Fitting a minibinder to a peptidase A2 domain

A glutamate sits midway along an exposed strand of a peptidase A2 domain-containing protein from Hyphomonadaceae, its negative charge flanked by greasy neighbours. That strand is the centre of the site for a 75-residue minibinder. Every structure here is computed, and every change in binding is a prediction rather than a measurement.

The target: MKLTSTIAALLAALTLAPLGAHASVSDNIPFQITESGHMVVTLRLDGREDVDAIVDTGATFPIIDSQSASLIGIAPPASPALIEIIGLGDVRTFPVIEVDRMSVGPVRVNAAQAAYNNKVRFPSTGNVIPASSLPHRTLDFDFERSQLRVYDGAPAHISRSLITRLEIIRIGGLPFIEVSVNGTKGLALIDTGASVSVVNSAFAEGASRARHSVRDIELVGATGNVTPVKVLFSRRFEIGDFEVDRFNVIVSNPEFLDRFGLSDTPVMILGLDILKAFRVQIDRDQDLARFALPDRGRRPGAGVSLRAR

The starting binder: MKKKIVTFTVEGVEFEVEMIFGPDGRIRIALGPNVKPPGLTAREALKRLNQSIPEDMDDDTLLAWQMLKLLLAQE

Here is the predicted structure of the unmutated complex.
Amino acid sequence: MKLTSTIAALLAALTLAPLGAHASVSDNIPFQITESGHMVVTLRLDGREDVDAIVDTGATFPIIDSQSASLIGIAPPASPALIEIIGLGDVRTFPVIEVDRMSVGPVRVNAAQAAYNNKVRFPSTGNVIPASSLPHRTLDFDFERSQLRVYDGAPAHISRSLITRLEIIRIGGLPFIEVSVNGTKGLALIDTGASVSVVNSAFAEGASRARHSVRDIELVGATGNVTPVKVLFSRRFEIGDFEVDRFNVIVSNPEFLDRFGLSDTPVMILGLDILKAFRVQIDRDQDLARFALPDRGRRPGAGVSLRAR
Amino acid sequence: MKKKIVTFTVEGVEFEVEMIFGPDGRIRIALGPNVKPPGLTAREALKRLNQSIPEDMDDDTLLAWQMLKLLLAQE
């Protein structure tokens, strides 16, 4: 009698929960791709001040620039703790500040401290939010609609698309996937904070089987200034089941690779120049990345020619 | 030493890059005479280059487009 009523109510709740979860309780974080090729969101500080920021899968700790911190009356104490952080493809040391009311769109940032940036001008914005500080199971980067969707369910179904799945290998808490360049395997950091992709020297050496695969380039600016750049020319870059056709990538040795003991390992920083061609879903419970390319329709702003194998 | 002017179009806008091929295998890439169409700042040009790919892209155009983006980001 009363026991049967309790069981029936419990079963009814269980049958409704799967539908509600699948009908997507997701939070949407709108973003823009800036002129410099960076993915920018709105960060709200202290519930009241809006600033530009990057949600960065390649970052380890939040960064707030001094101008943004001043809007909420925060500065480092006289003898601040210091932290080394990885963000925007670099390793730097900053004073620590307390900032516990941060949000990106409707999503509360799960962090109470940030690195205080009064030293370095970053491209686009000086505010960085690690993707790991968004506590949801799934991060769903929809570049076609310029939305970062976050939710606690499994990655949403992507209709009318070709999909590849890759195991995420975490090194220093950062998401790496296996890729291949000219038949050479390496580890690629999924880095939404990078506007361009790079490979380290170890990757370039392994991938340069052809006589002219790596070239020295000199960029000559309007004032005559010369910037040397080393470029790996590739005919075959593979992400799971996808092949990127005619891929050139900068050769650089990011300082943080030494920190992780990766200087002699083929490593790529996989930036927005490639990532934005896909819908990218990161499932942190399963440690899987899903890369999807639509069967038809063109992605605005895609800079890479891609095909499924 | 060989010179090549690489011309390509992105979203109806024409860009030029000068490529100089040295005997040592080095490539020098410079702003062409008309690297930015009249009426565009470096910032506006970079935005277009980052949002779309060139039409009829061959290997030299791909390299020129990629390197022009780096060059304009420094300006």
């Amino acid at each position: 009698m009363k026991l049967t009523s309790t069981i029936a109510a419990l079963l009814a709740a269980l049958t409704l929960a799967p539908l509600g979860a699948h009908a997507s309780v997701s939070d949407n974080i709108p973003f823009q791709i800036t002129e410099s090729g960076h993915m920018v969101v709105t960060l709200r500080l202290d519930g009241r001040e809006d600033v530009d920021a990057i949600v960065d899968t390649g970052a380890t700790f939040p960064i707030i620039d001094s101008q943004s911190a001043s809007l909420i009356g925060i500065a480092p104490p006289a003898s601040p703790a210091l932290i080394e952080i990885i963000g925007l493809g670099d390793v730097r040391t900053f004073p620590v500040i307390e900032v516990d009311r941060m949000s990106v769109g409707p999503v509360r940032v799960n962090a109470a401290q940030a690195a205080y940036n009064n030293k370095v001008r970053f491209p686009s914005t000086g505010n960085v939010i690690p993707a790991s500080s968004l506590p949801h199971r799934t991060l769903d980067f929809d570049f076609e609609r310029s939305q970062l969707r976050v939710y606690d369910g499994a990655p949403a179904h992507i209709s009318r698309s070709l999909i590849t799945r890759l195991e995420i290998i975490r090194i220093g808490g950062l998401p790496f996937i296996e890729v291949s360049v000219n038949g050479t395997k390496g580890l690629a950091l999924i880095d939404t904070g990078a506007s361009v992709s790079v490979v380290n020297s170890a990757f370039a050496e392994g991938a340069s089987r052809a006589r002219h695969s790596v070239r020295d380039i000199e960029l000559v600016g309007a004032t005559g200034n010369v910037t040397p750049v080393k470029v790996l020319f590739s005919r075959r870059f593979e992400i799971g089941d996808f092949e990127v056709d005619r891929f050139n990538v900068i050769v650089s040795n990011p300082e943080f690779l030494d920190r992780f003991g990766l200087s002699d390992t083929p490593v790529m920083i996989l930036g927005l120049d490639i990532l934005k061609a896909f819908r990218v879903q990161i499932d942190r419970d399963q440690d899987l990345a899903r890369f999807a390319l639509p069967d038809r329709g063109r992605r605005p702003g895609a800079g890479v020619s891609l095909r499924a194998r | 030493m060989k010179k090549k002017i690489v011309t390509f179009t992105v979203e109806g806008v024409e860009f030029e890059v000068e490529m100089i091929f040295g005997p040592d295998g080095r490539i020098r890439i410079a702003l062409g005479p008309n690297v930015k169409p009249p009426g565009l700042t470096a910032r506006e040009a970079l935005k277009r280059l980052n949002q779309s790919i060139p039409e009829d892209m061959d290997d030299d155009t791909l390299l020129a487009w990629q390197m022009l983006k780096l060059l304009l980001a420094q300006e």

The binder's third strand pairs with the target's strand around that glutamate, E218. Its first helix lies against target E35, and its second covers target I217, L219 and their surroundings. Each round tests replacements on the working design, the best so far. Replacement positions always refer to the binder.

Is N to K at position 50 positive, negative or null for affinity? This first-helix asparagine hydrogen bonds to the backbone of target E35, and through its own backbone to target K276. Negative, the prediction says. The lysine keeps the E35 bond but loses the one to K276, perhaps because two positive side chains make poor neighbours. N50 stays.

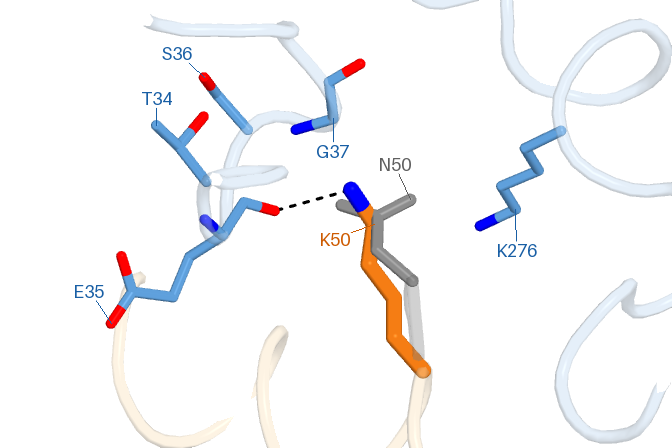
N to K at position 50 beside target E35, S36 and K276, with the old side chain gray, the new one orange and the target's residues blue. Each close-up shows one of several predicted models, with close polar atoms joined by dashes; a bond that most other predictions lack is treated as absent in the text.

Does L to I at position 71 improve binding, or is it a liability? The leucine, in the second helix, rests on target L219 and V220. It improves predicted binding. The isoleucine touches only L219, so the contacts don't explain the gain, though its branched shape may fit better. I71 joins the working design.

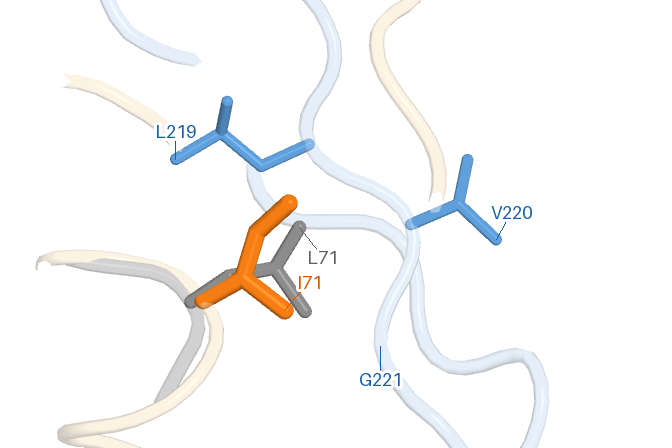
L to I at position 71, with target L219, V220 and G221.

After I to L at position 29, R to A at 43, L to M at 46 and P to S at 54, does the binder hold on more or less avidly? I29 leans on target I217 within the paired strand, R43 and L46 meet target E35, and P54 has no lasting contact. Much less avidly, in the model. L29 switches to target L219, while A43 and M46 hardly reach E35. Losing the salt bridge from R43 is a plausible cost, but no single replacement can be blamed.

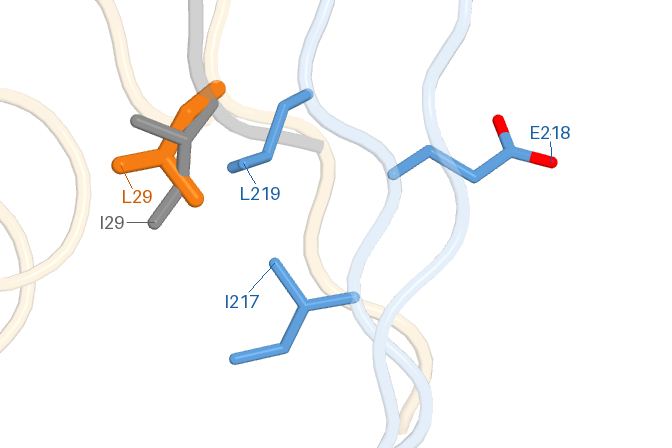
I to L at position 29, with target I217, E218 and L219.

How do R to N at position 26, R to H at 28, R to F at 43 and L to N at 63 rate together? Binder R26 and R28 form salt bridges with target E218, R43 forms one with E35, and L63 sits against target I217 and F233. Strongly negative for predicted affinity. The binder shifts and these salt bridges disappear. N26, H28 and N63 find hydrogen bonds, which apparently cannot repay the lost charge pairing and greasy contact.

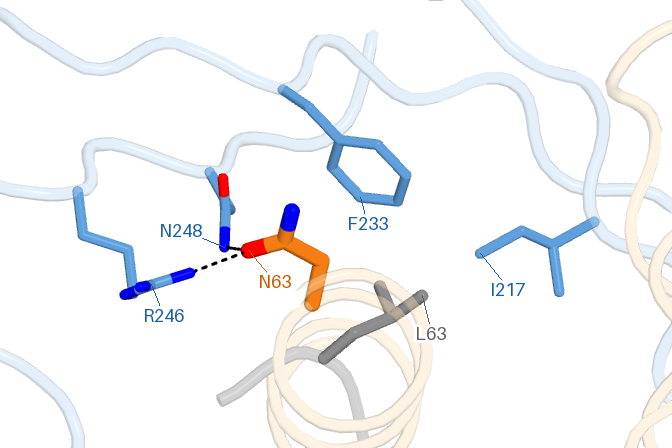
L to N at position 63, with target I217, F233, R246 and N248.

Are R to L at position 26, I to M at 29, L to Y at 31 and L to D at 70 a help or a liability? R26 pairs with target E218, I29 touches I217, L31 touches A222, and L70 covers L219 and I250. A serious liability, as modelled. M29 and Y31 both make backbone bonds to the target strand, but L26 cannot form a salt bridge and D70 only grazes its surroundings. A charge facing that hydrophobic patch is a likely part of the problem.

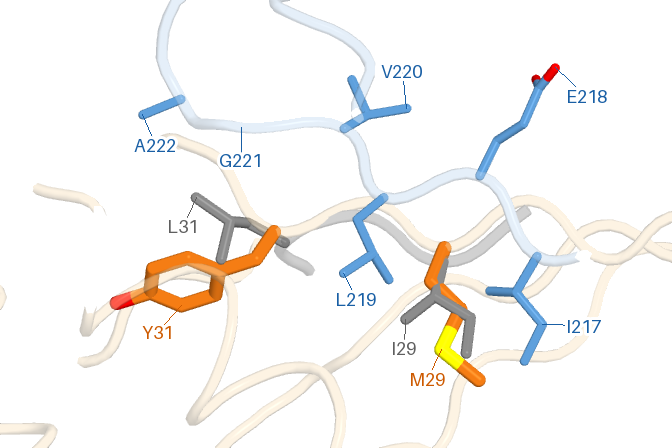
I to M at position 29 and L to Y at 31, along target I217 to A222.

Does binding tighten or loosen with R to D at position 28, A to I at 30, D to M at 58 and L to M at 62? R28 pairs with target E218 and, like A30, touches V220. L62 lies against target R246, which D58 only brushes. It is predicted to loosen sharply. I30 reaches target I217 and L219, but neither methionine makes much contact. D28 puts a negative charge where a positive one complemented E218, which probably contributes.

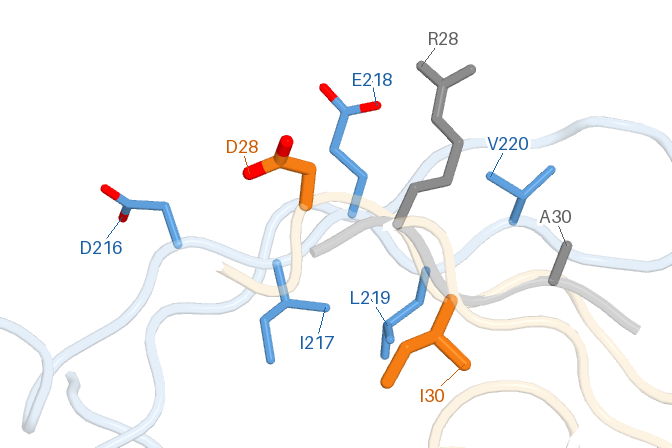
R to D at position 28 and A to I at 30, along target D216 to V220.

What is the verdict on N to A at position 50, P to Y at 54, L to M at 62 and L to F at 70? N50 bonds to target E35 and K276, P54 has no regular partner, L62 meets R246, and L70 meets L219 and I250. Strongly negative, most likely. F70 additionally reaches target V196 and V229, yet the modelled binder moves, A50 lacks the hydrogen bond to E35, and M62 scarcely touches R246. More contact at one position does not ensure a better overall fit.

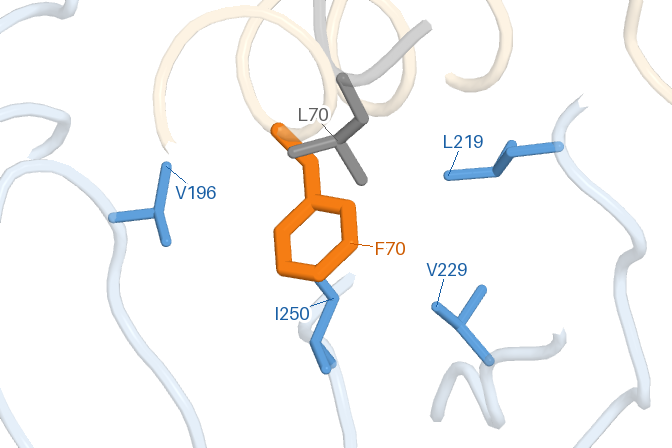
L to F at position 70, with target V196, L219, V229 and I250.

Does Q to T at position 66 help or hurt? This second-helix glutamine hydrogen bonds to both the backbone and side chain of target N248. It hurts predicted binding. Threonine still touches N248 but makes neither bond, presumably because it is too short. The working design keeps Q66.

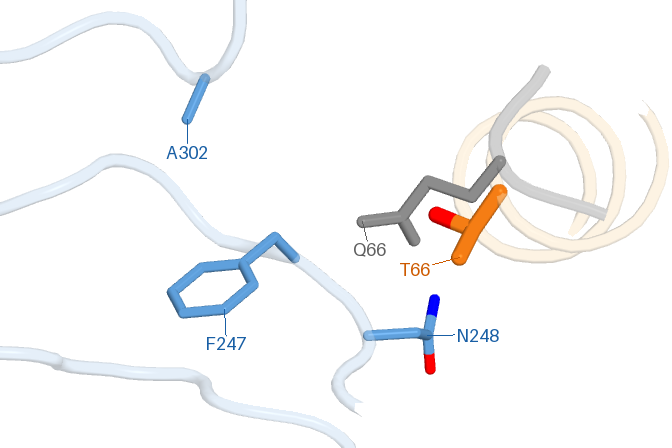
Q to T at position 66, with target F247, N248 and A302.

Is the binder more or less avid after P to Q at position 54? The proline lies in the loop between the helices, with no persistent target contact. Less avid, the model suggests. Glutamine finds no partner either, while binder I53 loses target G303 and Q66 loses its bond to the N248 backbone. Proline may help by stiffening the loop and positioning other residues.

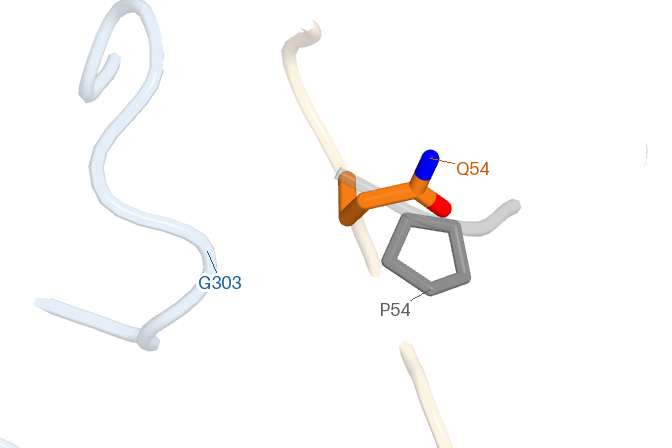
P to Q at position 54, near target G303.

Is I to V at position 29 positive, negative or null? The isoleucine touches target I217, and its backbone pairs with E218 and V220. Null for predicted affinity. Valine keeps all of these contacts, so the extra carbon seems dispensable. With nothing gained, I29 remains.

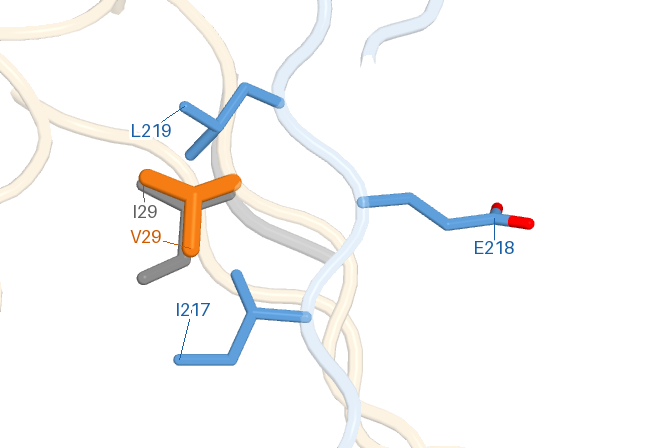
I to V at position 29, with target I217, E218 and L219.

Do I to R at position 53, M to D at 57, Q to M at 74 and E to Y at 75 improve binding or impair it? In the loop, I53 touches target G303 and the M57 backbone bonds to R246. At the binder's end, Q74 hydrogen bonds to target T227 and E75 has no settled contact. They improve computed binding. R53 forms a salt bridge with target D245 and bonds to the nearby backbone, despite approaching the positive R246. D57 adds a salt bridge to R246, M74 lies on L219 and T227, and Y75 reaches A222. Matched charges and added nonpolar contact could both contribute, and all four enter the working design without individual credit.

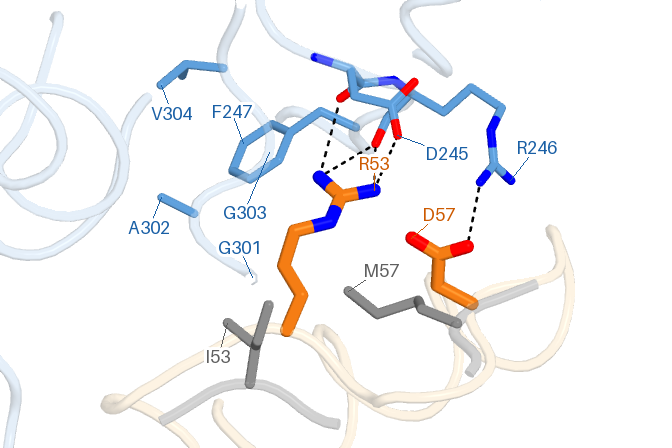
I to R at position 53 and M to D at 57, with target D245, R246, G301 and G303.

Does S to A at position 52 make the binder more or less avid? This loop serine only skims target G301. Apparently neither, as predicted binding looks unchanged. Alanine makes no lasting contact, and binder R53 loses its bonds to the backbones of target D245 and G301, suggesting these are not decisive. S52 is kept.

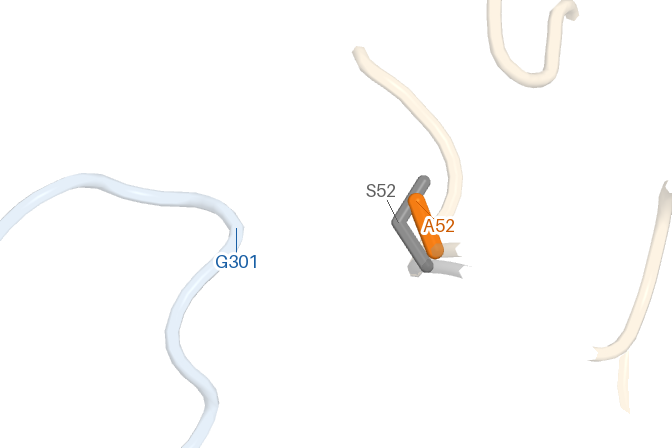
S to A at position 52, near target G301.

How does affinity fare with R to V at position 28, A to Y at 30, L to R at 46 and S to F at 52? R28 pairs with target E218, A30 touches V220, L46 touches E35, and S52 is barely at the interface. It is expected to fall steeply. Y30 stays on V220, R46 turns to target S36, and F52 finds no partner. V28 gives up the salt bridge and binder R26 also loses close contact with E218, so weaker engagement of that glutamate is a reasonable suspect.

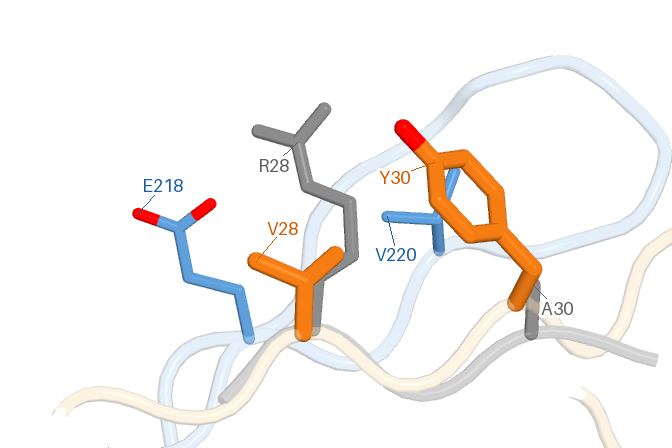
R to V at position 28 and A to Y at 30, with target E218 and V220.

Is I to N at position 27 an asset or a liability? The isoleucine sits against target I217, and its backbone pairs with D216 and E218. A major liability, by prediction. Asparagine keeps the backbone bonds but loses I217, and neighbouring binder R26 loosens from D216 and E218. Strand pairing alone seems insufficient without a hydrophobic side chain here.

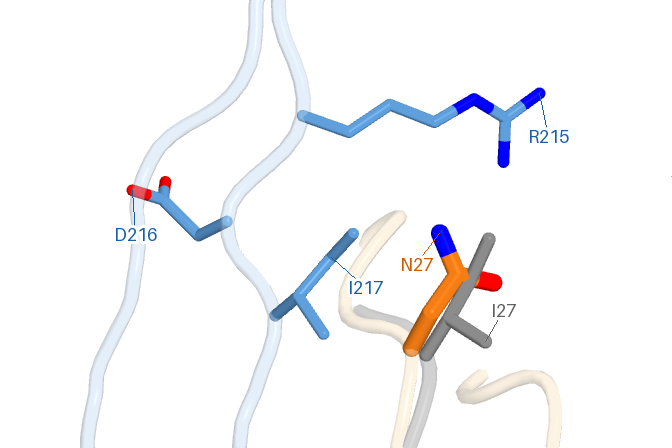
I to N at position 27, with target R215, D216 and I217.

The best design carries L to I at position 71, I to R at 53, M to D at 57, Q to M at 74 and E to Y at 75. Its modelled interface is confident, and it is predicted to bind far better than the start.

The final binder: MKKKIVTFTVEGVEFEVEMIFGPDGRIRIALGPNVKPPGLTAREALKRLNQSRPEDDDDDTLLAWQMLKLILAMY

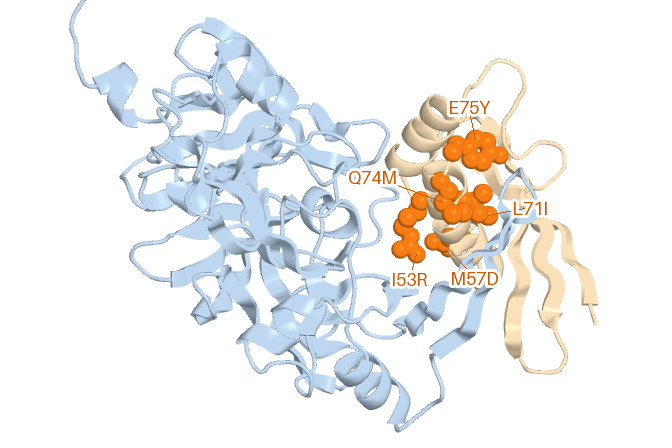
The whole final complex, with the target pale blue, the binder pale orange and the side chains that differ from the start as orange spheres.

The predictions favor a binder strand paired with target D216 to V220, with a hydrophobic residue at 27 and isoleucine or valine at 29 against I217. They favor arginines at 26 and 28 for target E218 and at 43 for E35, though these were only replaced in groups. On the second helix, they favor nonpolar residues at 63, 67, 70 and 71 over target I217, L219 and I250, with isoleucine preferred to leucine at 71, and a long glutamine at 66 for N248. As a set, R53 and D57 suit target D245 and R246, while M74 and Y75 extend the nonpolar surface. The models argue against lysine at 50, giving up the proline at 54, shortening Q66 to threonine, and turning polar side chains toward the target's hydrophobic patch.